The surface this nanobody covers is a mostly helical face of the acyl carrier protein from Aequorivita, where exposed hydrophobic side chains lie among acidic ones. All structures here are computed, and each effect comes from comparing predicted interfaces, with nothing measured. Numbering runs sequentially along each chain and follows no antibody scheme.

Target sequence: MEKEEIFKLIMSISTEVLPELEGKDIPITDSLKDWGANSIDRAEIVLMTLESLSLNIPMVEVTTTRTIEELVDILHARL

Starting nanobody: EVQLVESGGGLVQAGGSLRLFCAASGFTLSDYFTAWLRQAPGKRREWVALISTGGIVLYADSVKDRFTISRDNAKNTVSLQMNSLKPEDTAIYFCARTRGYRRTLWGQGTQVTVSS

Folding the sequences together gives this model.
Amino acid sequence: MEKEEIFKLIMSISTEVLPELEGKDIPITDSLKDWGANSIDRAEIVLMTLESLSLNIPMVEVTTTRTIEELVDILHARL
Amino acid sequence: EVQLVESGGGLVQAGGSLRLFCAASGFTLSDYFTAWLRQAPGKRREWVALISTGGIVLYADSVKDRFTISRDNAKNTVSLQMNSLKPEDTAIYFCARTRGYRRTLWGQGTQVTVSS
Repeated sequence: MEKEEIFKLIMSISTEVLPELEGKDIPITDSLKDWGANSIDRAEIVLMTLESLSLNIPMVEVTTTRTIEELVDILHARL
Repeated sequence: EVQLVESGGGLVQAGGSLRLFCAASGFTLSDYFTAWLRQAPGKRREWVALISTGGIVLYADSVKDRFTISRDNAKNTVSLQMNSLKPEDTAIYFCARTRGYRRTLWGQGTQVTVSS
């Protein structure tokens, strides 16, 4: 699965958790925190993404990421 | 009709263990993400553990390896096993059905006090 596909999945899920993100052009280098996702929102986005990708990994590595790109890179390495 | 009820809180010595329970009525827990959150005096409410619809779990760094969230679909309950408790774990613990902060259904909370 390509990194661009993972990014699109994360953004689709982020919009489900935070509908106010619909239609916004969020750079992959940004943090969802800076776009209004609090800590529980970010935890939900990570879990929904992992479930969609059928990944069962220890989650501390993915919850310590700051930018969307960092999350994409970790997930891509595990696919 | 739709509610979450927490139980199992109390006073425990540092290093001890405690198990919290969250019982849902009026809906099926496995259809939703379920979270444990906590609020210490004078602090903001923070998430502690989260379990997805498919059973994937996530923990805050401060409780990783000490706390375990689990779901019993037959009993429609979620539990939080808390081991190696520290005084900084003292808080009111809340069970929540969640999908984004705005859509959170909360229980009343249960007090956990860890003495040194």

In the starting design, which is the first lead, framework residues Leu37 and Trp47 rest on the target's Ile40. CDR1 and CDR2 cover the helix running through target Glu44, Leu47 and Glu51, while CDR3 reaches target Glu16, Glu20, Asp41 and Glu44.

The first candidate is L58F in CDR2, where the leucine lies against target Ala43, Leu47, Met59 and Thr63. In summary, L58F is a large predicted setback. The model finds no reliable placement for the variant, which suggests that the starting interface does not readily accommodate a rigid ring here.

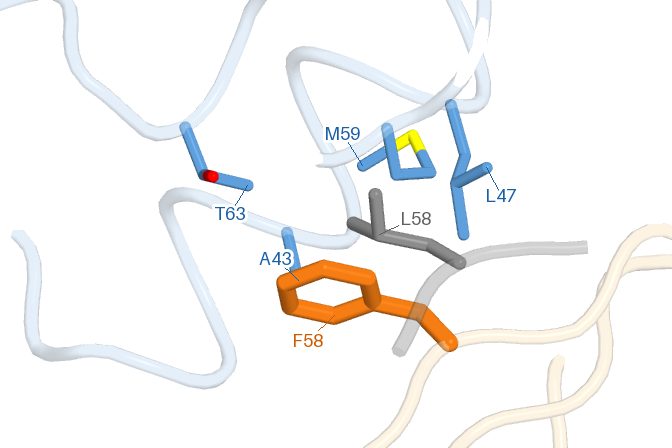
L58F beside target Ala43, Leu47, Met59 and Thr63, with the old side chain in gray, the new one in orange and target residues in blue. Dashes in these pictures mark polar contacts in a single prediction; the text counts only contacts that most of the models share.

T98R replaces a CDR3 threonine that touches target Glu44 and hydrogen-bonds to it. From what the model says, T98R likely diminishes binding. The docking becomes uncertain, so no contacts explain the result; a complementary charge is apparently not enough in these surroundings.

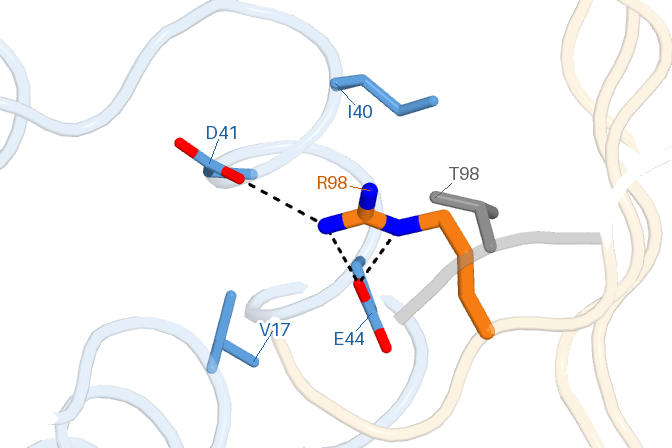
T98R with target Val17, Ile40, Asp41 and Glu44.

In CDR1, F33N removes a ring that lies across target Glu44, Leu47 and Met48. Given F33N, the model expects improved binding, and this candidate becomes the current lead. Asn33 stays against Glu44 and hydrogen-bonds to it, probably suiting the carboxylate better than a nonpolar ring does. Its neighbours adjust: binder Ser52 gains contact with target Leu47 and a hydrogen bond to Glu51, while binder Thr53 loses its bond to Glu51 and binder Leu50 and Thr98 stop packing against Glu44.

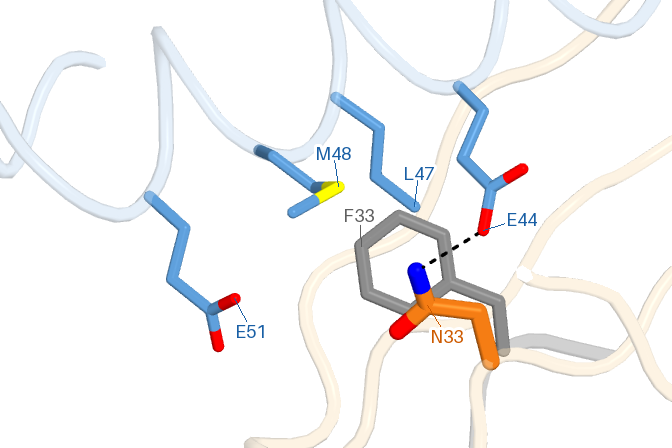
F33N with target Glu44, Leu47, Met48 and Glu51.

The next candidate pairs A35W in CDR1 with I56W in CDR2. Ala35 has no consistent partner, and Ile56 rests on target Leu47 and Glu51. The predicted verdict on the pair is reduced binding. Trp35 reaches target Ile40, Ala43 and Glu44, and Trp56 leaves Leu47 to lie on target Leu50, Glu51, Ser54 and Leu55. Binder Leu50 loses target Ala43, and binder Arg103 loses a bond to the Glu16 backbone. The added bulk may displace existing packing, though neither replacement can be blamed alone.

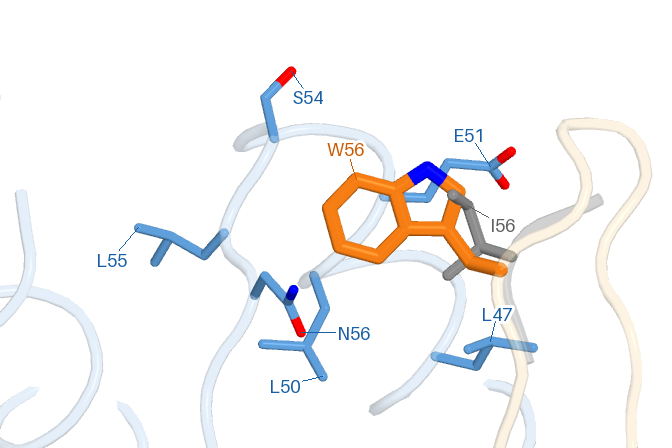
I56W with target Leu47, Leu50, Glu51, Ser54, Leu55 and Asn56.

G54T and G55Y together alter the CDR2 turn, where Gly54 bonds through its backbone to target Glu51 and Gly55 only grazes it. Grafting both onto the current lead loosens its modelled grip. Thr54 keeps the backbone bond and adds packing and another hydrogen bond to Glu51, but Tyr55 finds no lasting partner. Binder Leu50 gains target Glu44, while binder Ile56 loses Leu47 and Arg103 loses its bond to Glu16. One or both glycines may allow a loop shape that larger residues strain.

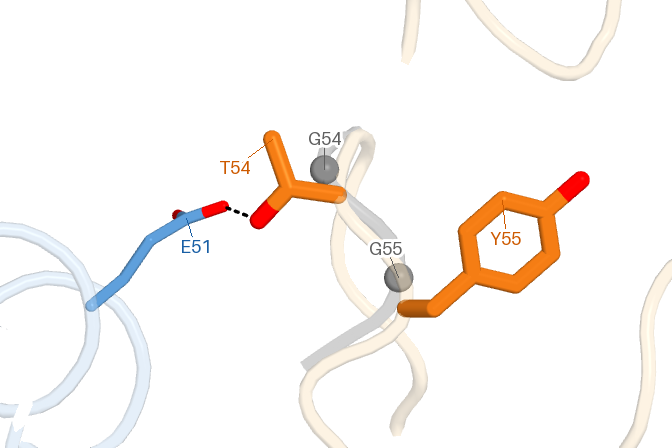
G54T and G55Y beside target Glu51.

S52N replaces the CDR2 serine that touches target Leu47 and hydrogen-bonds to Glu51. Should S52N be adopted, the target is expected to be held far more weakly. No convincing complex emerges, possibly because the longer amide does not fit between the loop and the helix.

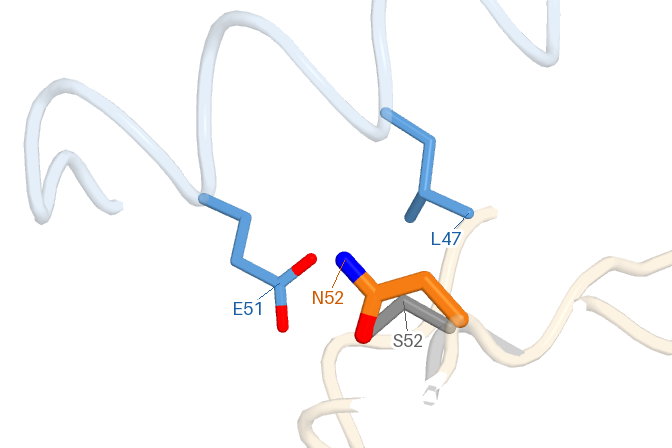
S52N laid onto the earlier design's pose, with target Leu47 and Glu51.

N33D puts an acid in place of the CDR1 amide that hydrogen-bonds to target Glu44. The prediction amounts to a severe setback, with no dependable binding arrangement. The two side chains are almost the same size, so the likely cause is the exchange of a hydrogen-bond donor for a charge that repels Glu44.

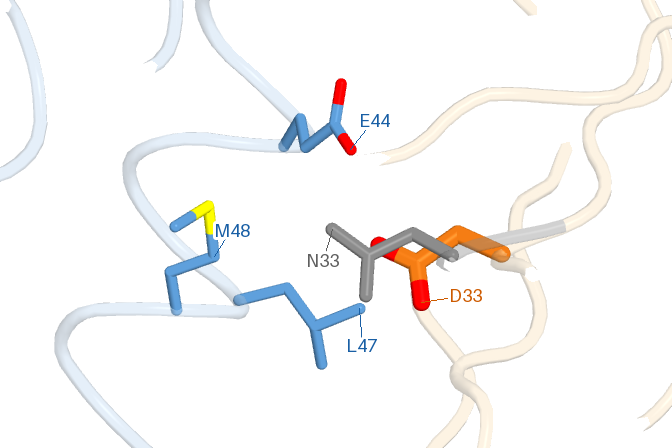
N33D with target Glu44, Leu47 and Met48.

L58H changes the binder leucine that now sits on target Ala43, Leu47 and Met59. According to the model, L58H likely diminishes binding greatly. The variant cannot be placed with confidence, and a polar imidazole is plausibly a poor match for these nonpolar side chains.

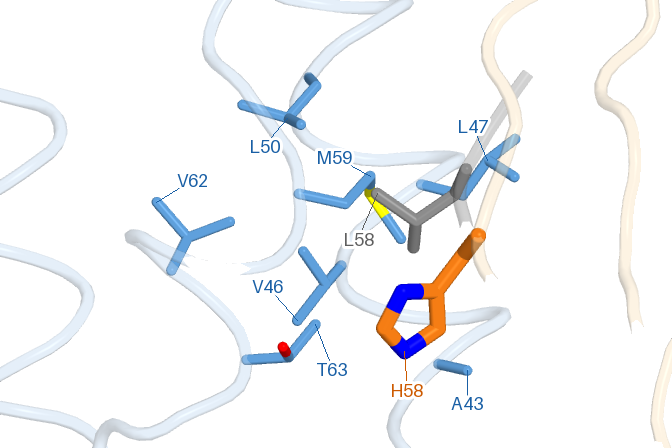
L58H with target residues including Ala43, Val46, Leu47 and Met59.

L58E replaces the same leucine over target Ala43, Leu47 and Met59. Given this replacement, the model expects sharply diminished binding and leaves the docking unresolved. Burying a carboxylate probably costs its hydration without supplying a partner in return.

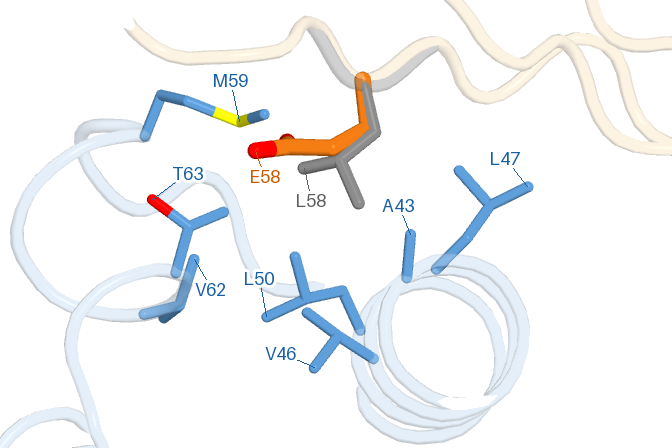
L58E laid onto the earlier design's pose, with target residues including Ala43, Leu47, Met59 and Thr63.

G54D adds a side chain to the CDR2 glycine whose backbone bonds to target Glu51. The computed verdict is greatly reduced binding. There is no trustworthy structure to inspect, but aspartate could both repel Glu51 and restrict the turn.

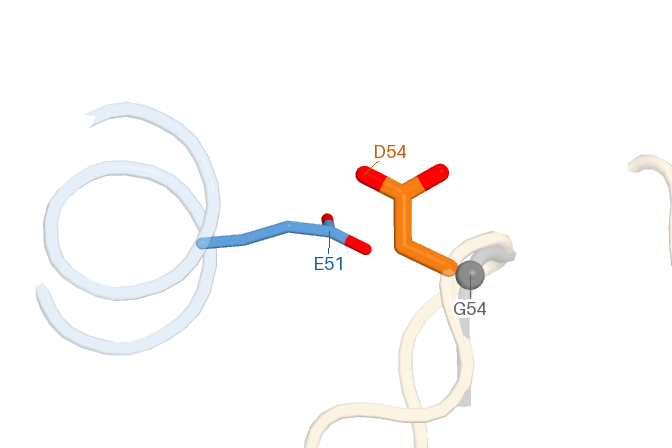
G54D laid onto the earlier design's pose, beside target Glu51.

T98R is now tried on the lead carrying Asn33, in which Thr98 hydrogen-bonds to target Glu44. Grafting it on improves the predicted grip, and the candidate becomes the current lead. Arg98 lies along target Ile40 and Glu44 and forms salt bridges with Asp41 and Glu44, although binder Arg103 loses its bond to Glu16. Only F33N separates this from the earlier T98R candidate, so the benefit depends on position 33. Perhaps the smaller asparagine leaves arginine room beside Glu44.

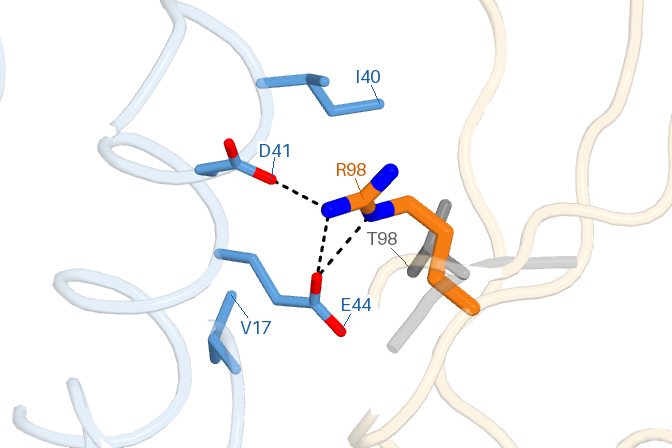
T98R with target Val17, Ile40, Asp41 and Glu44.

L58F is also revisited, with the leucine now touching target Ala43, Val46, Leu47, Met59 and Thr63. Should it be adopted, the target is predicted to be held about equally tightly, so the lead stands. Phe58 trades Thr63 for target Leu50. The binder's own Leu50 gains target Glu44 and Leu47, while its Arg102 loses a salt bridge to Glu20. These changes may cancel, but the ring that the starting design rejects is tolerated here.

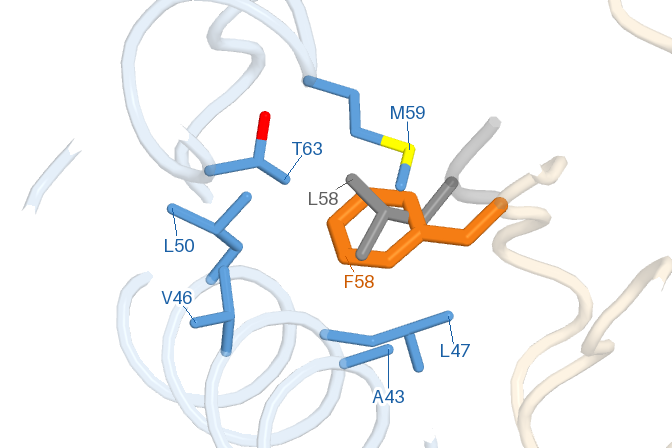
L58F with target Ala43, Val46, Leu47, Leu50, Met59 and Thr63.

L58Y replaces that leucine on the same patch, from target Ala43 to Thr63. In short, it is a large computed setback. Tyr58 hydrogen-bonds to Thr63 and keeps Ala43 and Met59, but gives up Val46 and Leu47. The changes elsewhere match those with phenylalanine, which suggests that accommodating the hydroxyl draws the ring off the hydrophobic patch.

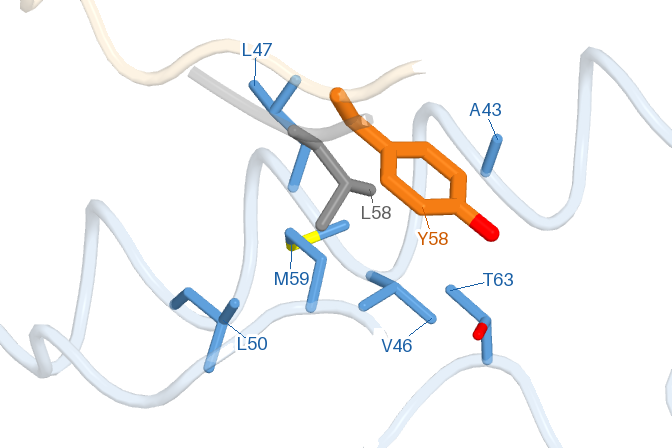
L58Y with target Ala43, Val46, Leu47, Leu50, Met59 and Thr63.

I51L changes a CDR2 isoleucine at the edge of target Leu47. From what the model says, it likely has no real effect on binding, and it is not kept. Leucine is just as marginal a contact, which probably explains the result. The salt bridge from binder Arg102 to target Glu20 disappears at no evident cost.

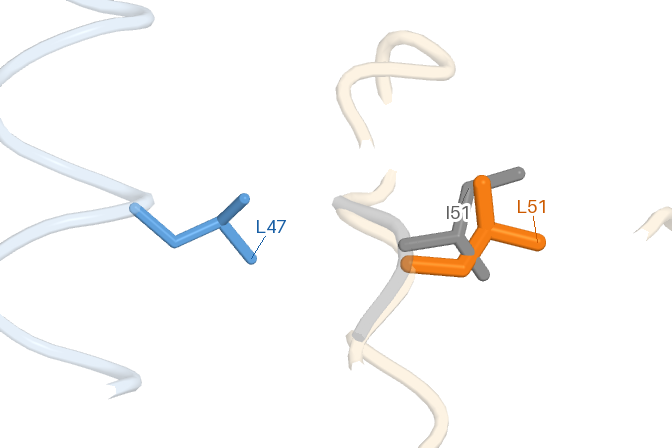
I51L near target Leu47.

Another candidate combines I56L with L58F. Binder Ile56 touches target Leu47 and Glu51, and Leu58 covers the adjoining patch around Ala43, Val46 and Met59. Given both replacements, the model expects improved binding, and both enter the current lead. Leu56 keeps the same partners, and Phe58 again reaches target Leu50. Binder Trp47 gains Met59, binder Leu50 gains Glu44 and Leu47, and the Arg102 salt bridge goes. Since L58F alone is neutral on the same lead, I56L makes the difference, either by itself or by fitting better beside the ring.

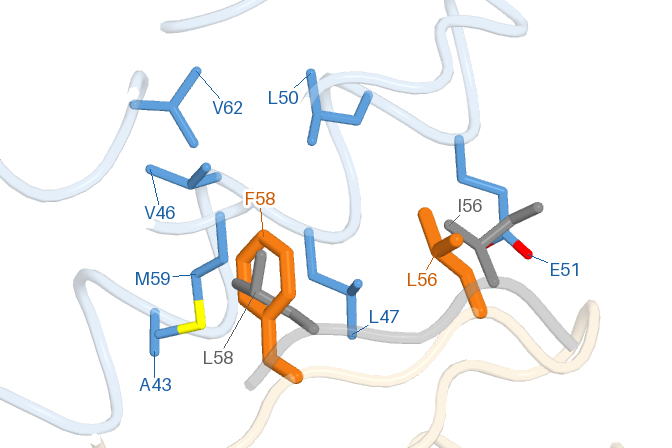
I56L and L58F with target residues including Val46, Leu47, Leu50, Glu51 and Met59.

S52G removes the CDR2 side chain that touches target Leu47 and hydrogen-bonds to Glu51. The verdict is improved predicted binding, making this the current lead. Gly52 hardly meets the target, but the backbones of binder Thr53 and Gly55 now bond to Glu51, and binder Trp47 bonds to target Ser39. Removing the serine probably lets the loop settle around the Glu51 carboxylate.

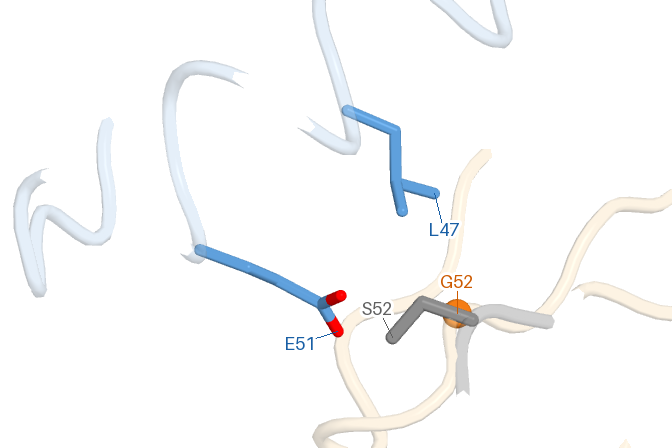
S52G with target Leu47 and Glu51.

Y59W in CDR2 comes together with R99E in CDR3. Tyr59 brushes target Met59, and Arg99 forms a salt bridge with target Glu16. The pair sums to a neutral change in the prediction and is not carried forward. Trp59 settles against Met59 as binder Trp47 loses it, and Glu99 has no stable contact. A gain may offset a loss, or both positions may matter little.

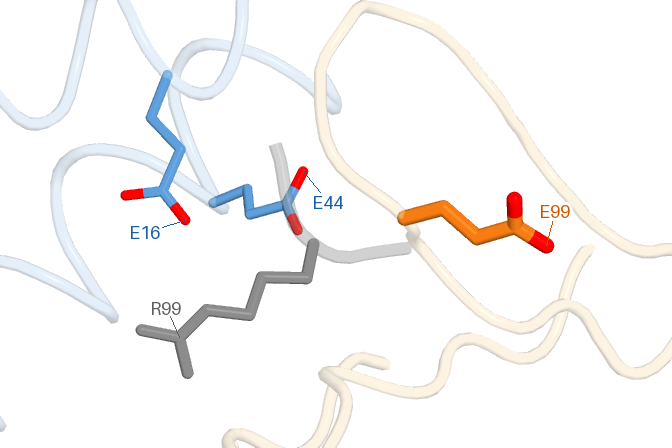
R99E with target Glu16 and Glu44.

L56R replaces the CDR2 leucine that now rests on target Leu47, Leu50 and Glu51 and bonds to Glu51 through its backbone. The model indicates that L56R likely weakens binding a great deal. Arg56 keeps those packing partners and bonds to the backbone of target Leu55. However, the backbone bonds from binder positions 53, 55 and 56 to Glu51 vanish, as does the Trp47 bond to Ser39. The long, charged side chain appears to unseat the loop.

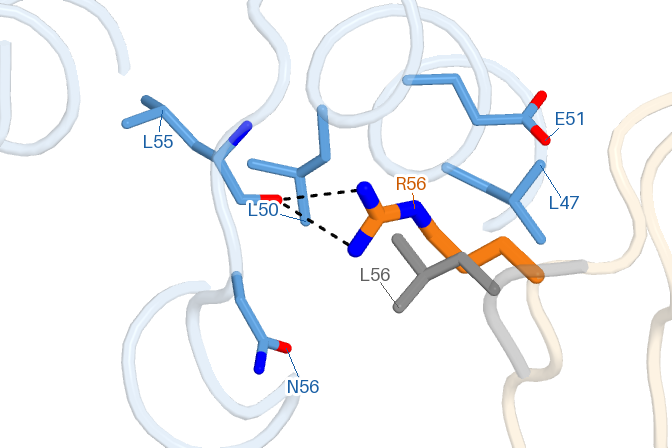
L56R with target Leu47, Leu50, Glu51, Leu55 and Asn56.

L56M changes the same leucine over target Leu47, Leu50 and Glu51. Given L56M, the model expects essentially unaltered binding, so leucine stays. Met56 preserves the packing and its own backbone bond, although binder Trp47 and Thr53 lose their hydrogen bonds. A flexible nonpolar chain seems an adequate substitute.

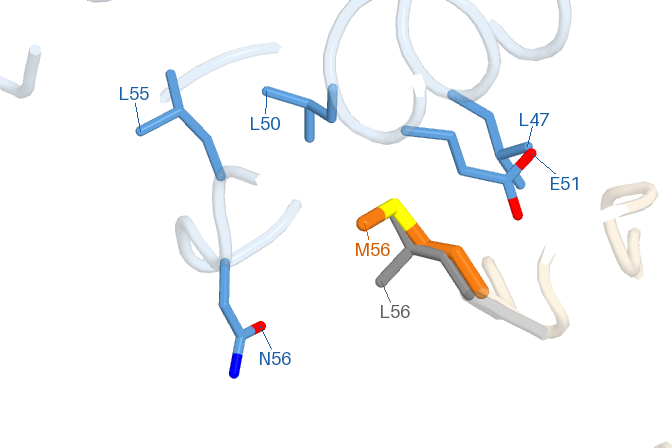
L56M with target Leu47, Leu50, Glu51, Leu55 and Asn56.

The best design overall carries F33N, S52G, I56L, L58F and T98R. Its interface is modelled with confidence, and it is predicted to bind far better than the start.

Final nanobody: EVQLVESGGGLVQAGGSLRLFCAASGFTLSDYNTAWLRQAPGKRREWVALIGTGGLVFYADSVKDRFTISRDNAKNTVSLQMNSLKPEDTAIYFCARRRGYRRTLWGQGTQVTVSS

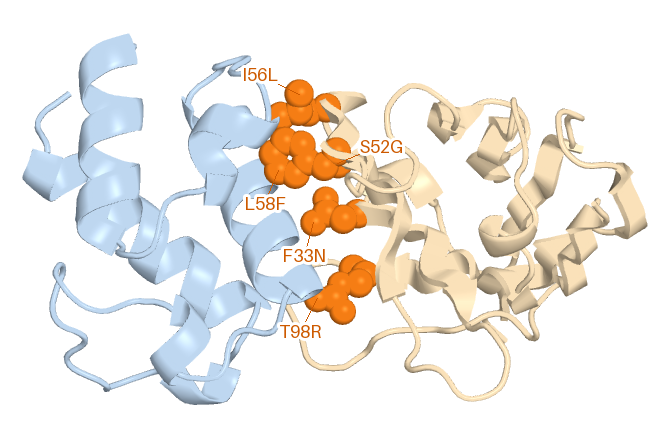
The whole final complex, with the target in pale blue, the binder in pale orange and the side chains that differ from the start as orange spheres.

The predictions favor a binder that meets the target's Asp41 and Glu44 with a neutral hydrogen-bond donor at position 33 and arginine at 98, the arginine helping only once Asn33 is present. Around target Glu51, they favor a compact CDR2 turn with glycine at 52, 54 and 55, so that the backbone from 53 to 56 supplies the hydrogen bonds. The patch of target Ala43, Val46, Leu47, Leu50 and Met59 calls for nonpolar side chains: leucine or methionine at binder position 56 and, in this improved setting, phenylalanine at 58. Binder Leu37, Trp47 and Leu50 extend that cover toward target Ile40.

The replacements to avoid, by these predictions, are acids at binder positions 33 and 54, polar or charged groups at 58, arginine at 56, and added bulk at 52 or across the turn. Paired tryptophans at 35 and 56 also fare poorly. Although this face is acidic, added positive charge is favored only where it can reach a carboxylate without disturbing the fit around it.